Ranked variants of a nanobody against an SRPBCC family protein

Target, an SRPBCC family protein: MARNRRLILSSPSEVWSLLSDGHRYGEWVTGTQRILAADAHWPEVGARLEVRLGTGPLTIDDTCVVRICEPRRRLELEAKADPFGAARIAMNLIPWGENTLFVLDWHPLLGPGTRMHGFPVDYFVKLRNGMMLTKLARIAVREHGAEPAGRDAPEPPQGPSRALPG

Starting nanobody, numbered sequentially along the chain: QVQLVESGGGLVQAGGSLRLSCAASGFISSIPLMNWFRRAPGKEREFVAAIMTGGDITFYTDSVQGRFTISRDHAKNTVSLQMNSLRPEDTAVYYCAALLALWLNFLYYWGQGTRVTVSA

In silico complex, binder last:
């Protein structure tokens, strides 16, 4: 199992809006050539996403199914690449002030491959998934974040500070 | 699909050297990790060495550290395993494997294997 944690400077609702649009997964999930189909009720439990993976003329098609959906809090997917194996992917959105602590767990459901001894697959998976989450975070901030120069913190009720309109 | 073809196996005496090679074709741009695994008689496949694309970061199992060197020719899309100071315990079928990071999953593509026999 591999776990990544990322603080995304965007609210859980804003991050969820990206996860709830099945056609947008190609923007942040590395290796997506094309989203072939997304069920209209994505991301409800049982909803499917069909994807084409790879580059050039050699491709693999895969289907992803929602197994758990708790809006703005949790999304769990099962991704299968028959006959090669499957994985369970759990995404948890934890409120962190106005922002989101995004937790991504990857759990392989590989048949013979789950018995590979001596190789720390988790280290490789964490590196790749970390870069993927960086893309997700950038999209969320770009679309929902305020301009850095135009955003102010709320006034604390303590001590001398710059005056705010009241 | 990815095709992986190993070569360079054979019979060698203990203390000797072999160089294994693996040519990858097809689905090339999505191979972030190239690997060597081996399977000794009566055992499961075990990890030997890996090299990450673009970063030249390498990993080795403890029993081959310092004796084996994995390298990659990105232009020819080949990976090699230089095996020095070979021991009878290194006797196995050696497999090239590509770990693909495909969407939300990770998939291994395997070669057919090349036999290495190290005699005492």
């Amino acid at each position: 199992m591999a776990r990544n944690r990322r603080l995304i400077l965007s609210s859980p609702s804003e991050v969820w809006s990206l996860l709830s649009d099945g056609h947008r997964y190609g923007e942040w999930v590395t290796g997506t050539q094309r989203i072939l189909a997304a069920d209209a009720h994505w991301p409800e439990v049982g909803a499917r996403l069909e994807v084409r993976l790879g580059t050039g003329p050699l491709t693999i098609d895969d289907t992803c199914v929602v197994r758990i959906c708790e809006p703005r809090r949790r999304l769990e997917l099962e991704a299968k690449a028959d006959p090669f194996g499957a994985a369970r992917i759990a995404m948890n959105l934890i409120p962190w002030g106005e922002n989101t602590l995004f937790v991504l767990d990857w759990h392989p459901l590989l048949g013979p491959g789950t018995r590979m001894h001596g190789f720390p697959v988790d280290y490789f998976v964490k590196l790749r998934n970390g870069m993927m989450l960086t893309k997700l975070a950038r999209i969320a901030v770009r679309e929902h974040g305020a301009e850095p120069a135009g955003r102010d913190a709320p006034e604390p009720p303590q001590g001398p500070s710059r005056a705010l309109p009241g | 699909q990815v095709q992986l073809v190993e070569s360079g196996g054979g019979l060698v005496q203990a203390g000797g050297s072999l160089r294994l090679s693996c040519a990858a074709s097809g689905f090339i741009s999505s191979i972030p990790l190239m690997n060597w695994f081996r399977r000794a008689p009566g055992k499961e496949r075990e990890f030997v060495a890996a090299i990450m694309t673009g970063g030249d970061i390498t990993f080795y199992t403890d029993s081959v550290q310092g004796r084996f060197t994995i390298s990659r020719d990105h232009a020819k899309n080949t990976v090699s395993l230089q095996m020095n100071s070979l021991r009878p315990e290194d006797t196995a079928v050696y497999y090239c494997a590509a770990l693909l990071a495909l969407w939300l999953n990770f998939l291994y593509y395997w070669g057919q294997g090349t036999r290495v026999t190290v005699s005492a």

Every structure and effect reported here came from computational prediction, not from measurement.

The first candidate carried Y109I in CDR3, where Tyr109 only grazed target Ile60 and Phe84. With this mutation included, the binder was predicted to track the starting design closely. Ile109 rested against Phe84, apparently a contact of little value, and the starting design remained the baseline.

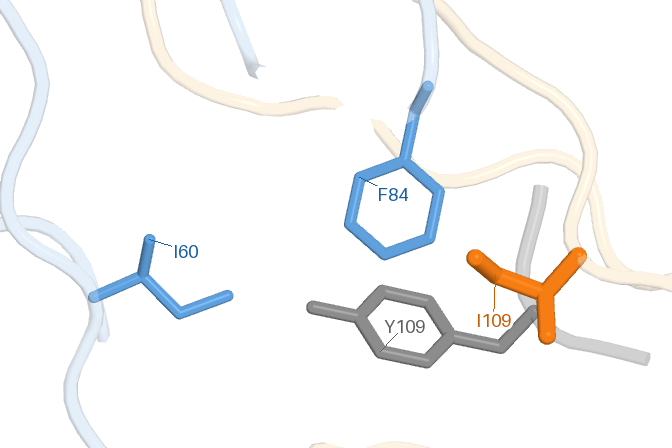
Y109I beside target Ile60 and Phe84, with the old side chain gray, the new one orange and target residues blue. Here and below, any dashes link polar atoms that lie close in one sampled model; the discussion ignores those that don't recur across predictions.

The next candidate combined W103F and F106Y in CDR3. Binder Trp103 occupied a largely hydrophobic target pocket including Tyr25, Val29, Leu49 and Val51, and hydrogen-bonded to Thr32. Binder Phe106 lay against target Trp106, Phe124, Val125 and Arg128. The modelled result was improved binding, and this became the baseline. Phe103 kept most pocket contacts, exchanging the Thr32 bond for a backbone hydrogen bond to target Asp62, while Tyr106 added hydrogen bonds to target Arg128 and Asn129. Gaining polar bonds while keeping both rings plausibly helped, though neither mutation was isolated.

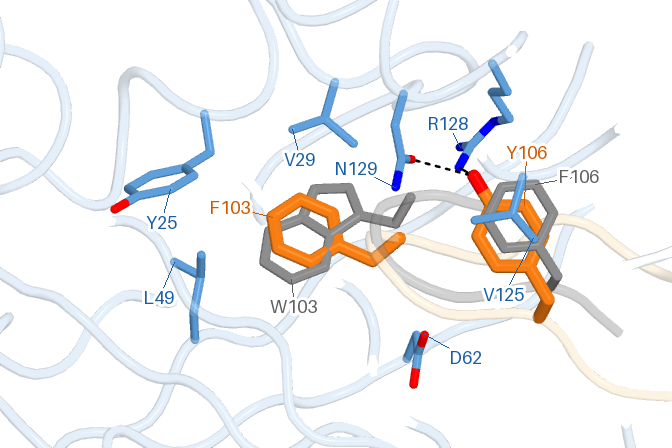
W103F and F106Y among target Tyr25, Val29, Asp62, Arg128 and Asn129.

L104V and Y106A shortened binder Leu104, which touched target Val29, Ile89 and Met132, and removed the hydrogen-bonding tyrosine. Together they were expected to impair binding severely. The binder could not be placed reliably, so lost packing was only a possible explanation.

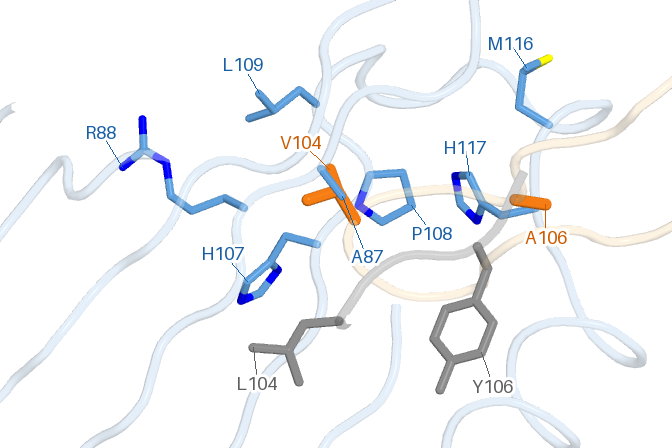
L104V and Y106A laid onto the baseline pose, with target Ala87, His107 and Met116.

I28F in CDR1 was paired with L107K in CDR3. Ile28 had no consistent target contact, and Leu107 touched target Phe84. With both included, the binder was predicted to outbind the baseline, which it replaced. Phe28 met target Leu53, Gly54, Leu58, Thr59 and Ile60, and its backbone hydrogen-bonded to that of Thr55. Lys107 formed a salt bridge with target Asp82. The added packing, the charge pairing or both may have been responsible.

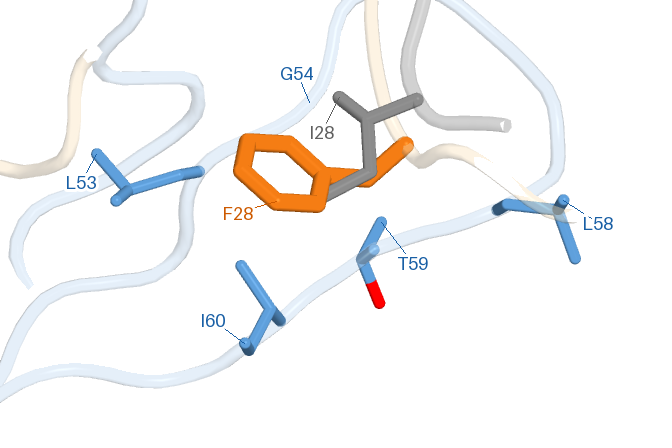
I28F beside target Leu53, Gly54, Leu58, Thr59 and Ile60.

F103W and N105P replaced the binder's pocket phenylalanine and Asn105, which touched target Ala79 and hydrogen-bonded to target Trp106 and the Gly85 backbone. The computed result was a large loss of binding, with no dependable model of the complex. Proline cannot donate hydrogen bonds and may have distorted CDR3, but its share of the loss was unresolved.

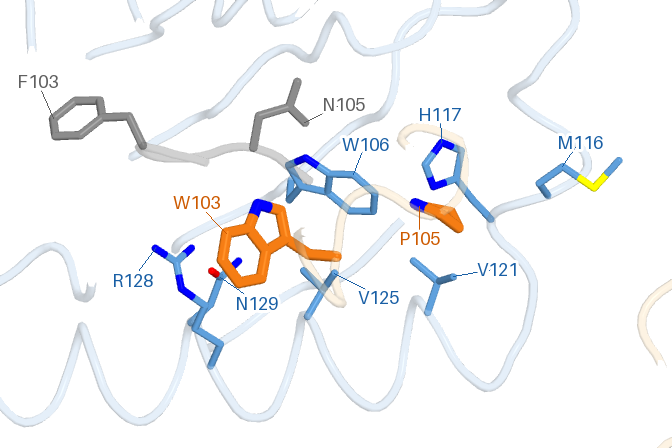
F103W and N105P laid onto the baseline pose, with target Trp106, Val121 and Arg128.

L33Q and L104K altered Leu33 in CDR1, which contacted target Pro120 and Val121, and Leu104, which contacted target Val29 and Ile89. The pair was predicted to weaken binding greatly. No trustworthy arrangement emerged; burying an amide and a charge against nonpolar surfaces was presumably costly.

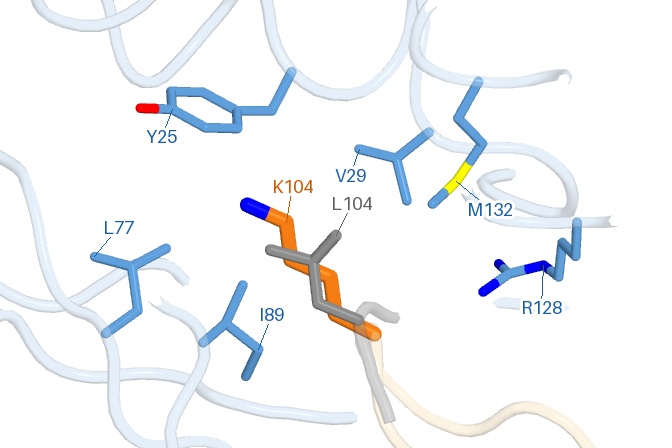
L104K laid onto the baseline pose, among target Val29, Leu77, Ile89 and Met132.

Y108W enlarged a CDR3 tyrosine that lay against target Met116 and Val121. With it, the binder was expected to bind more strongly, and the mutation was carried forward. Trp108 kept the same partners, perhaps covering them more fully with its broader ring. Elsewhere, contacts were traded: among other changes, binder Leu33 gained target Phe124, while binder Phe28 lost target Leu53 and Leu58.

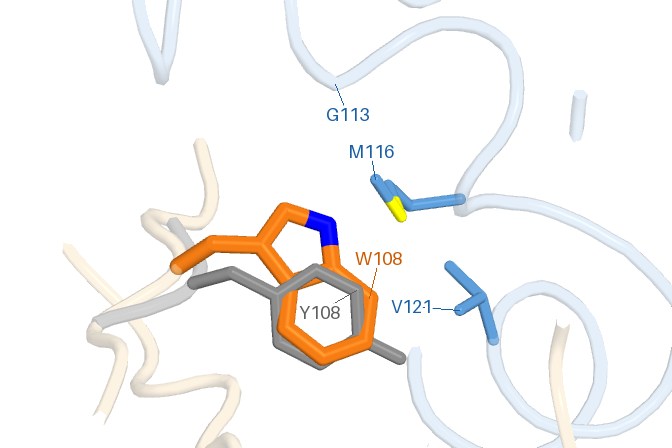
Y108W beside target Gly113, Met116 and Val121.

K107Y replaced binder Lys107, which by now only brushed target Asp82. The modelled consequence was a large loss of binding. Tyr107 hydrogen-bonded to target Asp62 and touched Ala81, so its own contacts did not explain the drop. The lost positive charge near Asp82 may have mattered, as may the loss of CDR2 contacts with target Tyr123 and Phe124.

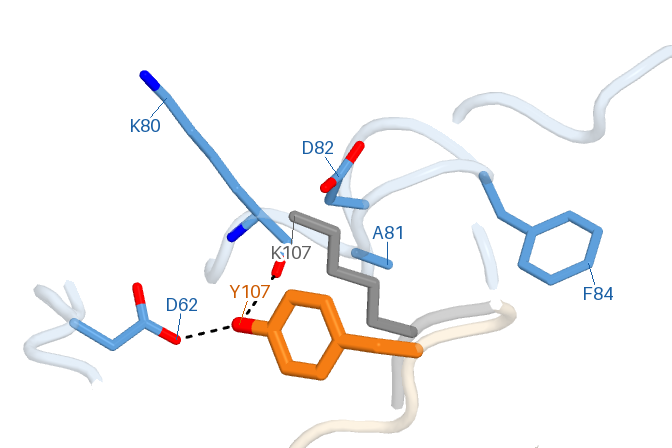
K107Y among target Asp62, Ala81, Asp82 and Phe84.

F103W was then combined with K107F, changing the pocket residue and the lysine near target Asp82. These mutations were predicted to impair binding sharply. Trp103 regained its bond to target Thr32 but lacked the backbone bond to Asp62, and Phe107 settled against target Ala81 and Phe84. Poorer backbone anchoring or the missing charge could have contributed.

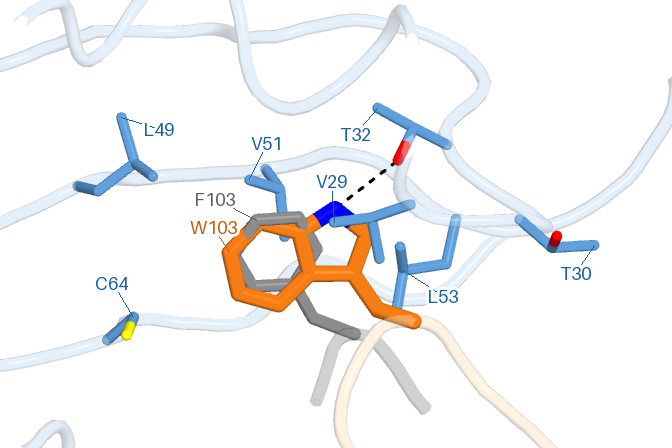
F103W among target Val29, Thr32, Leu49, Val51 and Cys64.

F28T and W108A removed two binder rings, Phe28 from target Thr59 and Ile60, and Trp108 from target Met116 and Val121. With both included, the binder was expected to fall far short of the baseline. Thr28 reached only target Leu58, and Ala108 had no lasting partner, suggesting that lost packing at either or both sites was the cause.

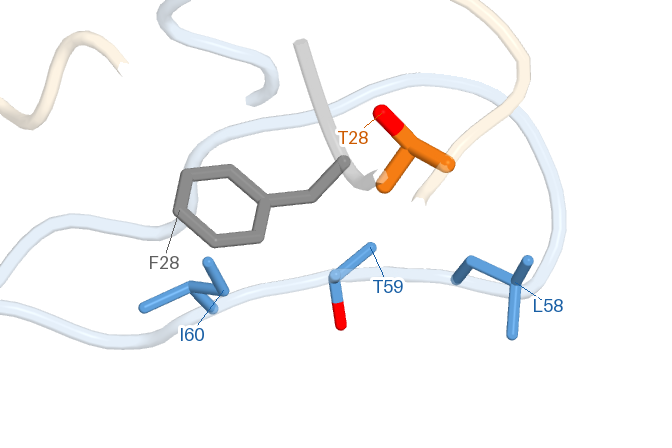
F28T beside target Leu58, Thr59 and Ile60.

F103I alone replaced the ring that filled the pocket, at a residue whose backbone bonded to target Asp62 and Arg128. The computed result was much weaker binding. Ile103 retained only the contact with target Val51 and the Asp62 bond. Its shorter, branched side chain probably could not span the pocket.

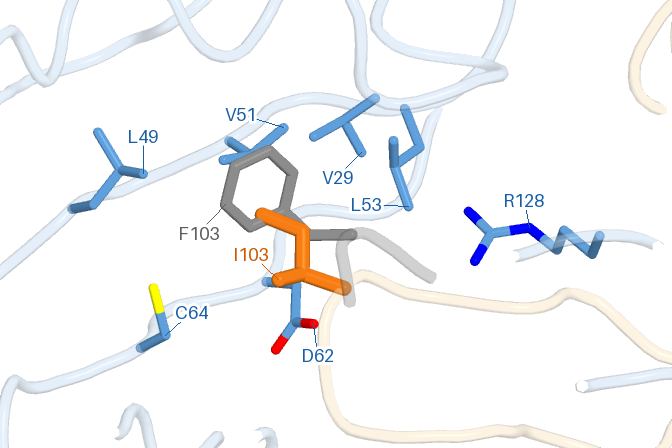
F103I among target Val29, Val51, Asp62 and Arg128.

F28T was next paired with N105P. Binder Phe28 touched target Thr59 and Ile60, while binder Asn105 touched target Ala79 and Ala87 and bonded to Gly85 and Trp106. The pair was predicted to damage binding heavily. The nanobody adopted a different orientation, with Thr28 disengaged and Pro105 against target Trp106 and Val121. One or both original residues likely helped position it.

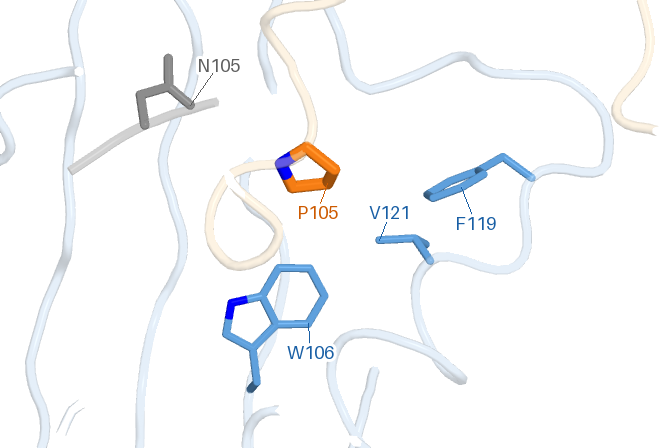
N105P with the baseline binder laid onto the new pose, beside target Trp106, Phe119 and Val121.

L104F enlarged the binder leucine seated against target Val29, Ile89 and Met132. With this mutation, the binder was expected to underperform the baseline by a wide margin. Phe104 reached target Tyr25, Val51 and Cys64, partners of binder Phe103, which lost its contact and backbone bond with target Asp62. The second ring seemed to crowd the first.

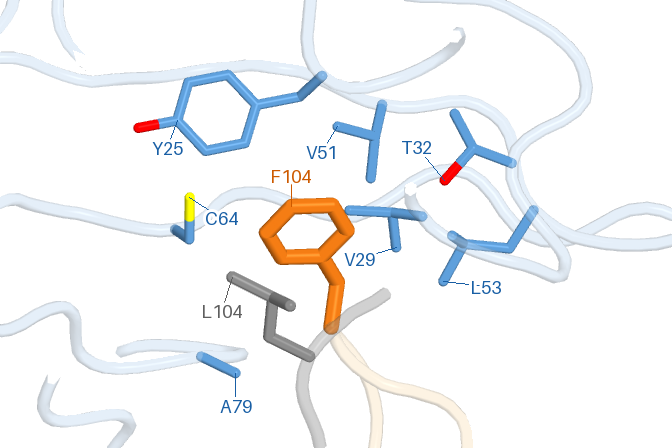
L104F among target Tyr25, Val29, Val51 and Cys64.

M52A and Y106N changed Met52 in CDR2, which covered target Tyr123, Phe124 and Leu127, and binder Tyr106, which packed along the same helical stretch and bonded to Arg128 and Asn129. The modelled outcome was a steep loss of binding. Ala52 kept only target Tyr123, and Asn106 only target Trp106. Reduced coverage of the helix was the likely reason, although the two effects were not separated.

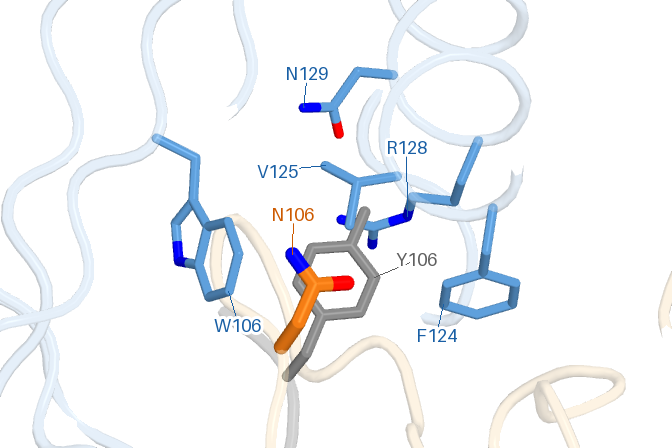
Y106N among target Trp106, Phe124, Val125, Arg128 and Asn129.

L99N and F103W replaced Leu99 in CDR3, which contacted target Val121 and Phe124, and the pocket phenylalanine. They were predicted to impair binding severely. The nanobody shifted, Asn99 made no stable contact, and Trp103 touched only target Val29, Cys64 and Arg128. Losing a hydrophobic support while enlarging the pocket residue may have unseated the loop.

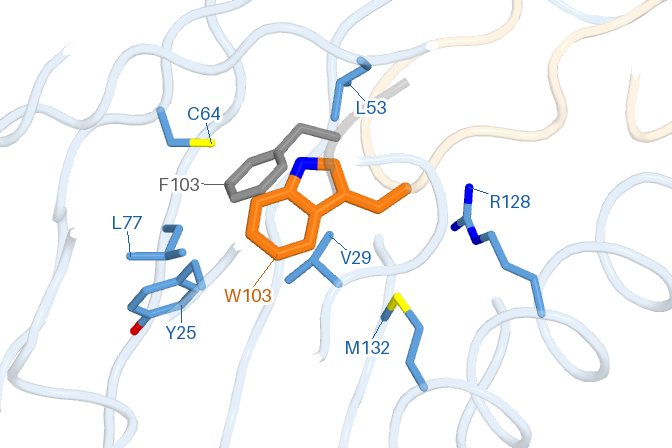
F103W among target Tyr25, Val29, Cys64 and Arg128.

The best design carried I28F, W103F, F106Y, L107K and Y108W, had a confidently modelled interface, and was predicted to bind far better than the start: QVQLVESGGGLVQAGGSLRLSCAASGFFSSIPLMNWFRRAPGKEREFVAAIMTGGDITFYTDSVQGRFTISRDHAKNTVSLQMNSLRPEDTAVYYCAALLALFLNYKWYWGQGTRVTVSA

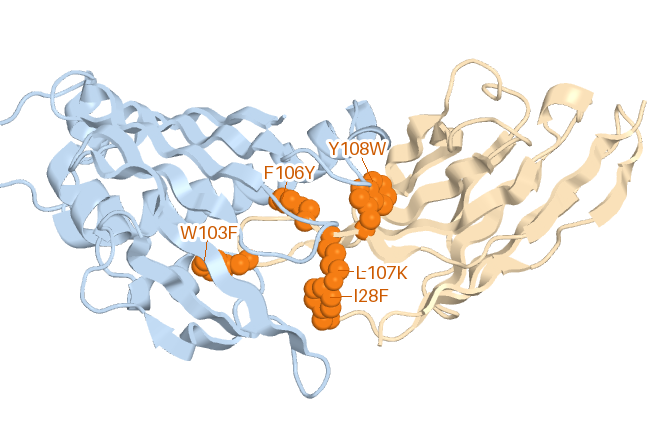
The final complex, with the target pale blue, the binder pale orange and side chains that differ from the start as orange spheres.

Overall, the predictions favored an interface centered on CDR3. Binder Phe103 filled the hydrophobic pocket with its backbone bonded to target Asp62 and Arg128, and Leu104 fitted beside it. Binder Asn105 and Tyr106 combined packing with hydrogen bonds, position 107 did best with a lysine near target Asp82, and position 108 with a broad tryptophan over target Met116 and Val121. Nonpolar binder residues Leu33, Met52 and Leu99 covered the helical surface around target Phe124, while an aromatic at position 28 reached target Thr59 and Ile60.

Single mutations argued against isoleucine at binder position 103, phenylalanine at 104 and tyrosine at 107, whereas 109 tolerated isoleucine. Paired mutations argued, less specifically, against tryptophan at 103, proline at 105, small side chains at 28, 52, 106 or 108, and polar or charged ones at 33, 99 or 104.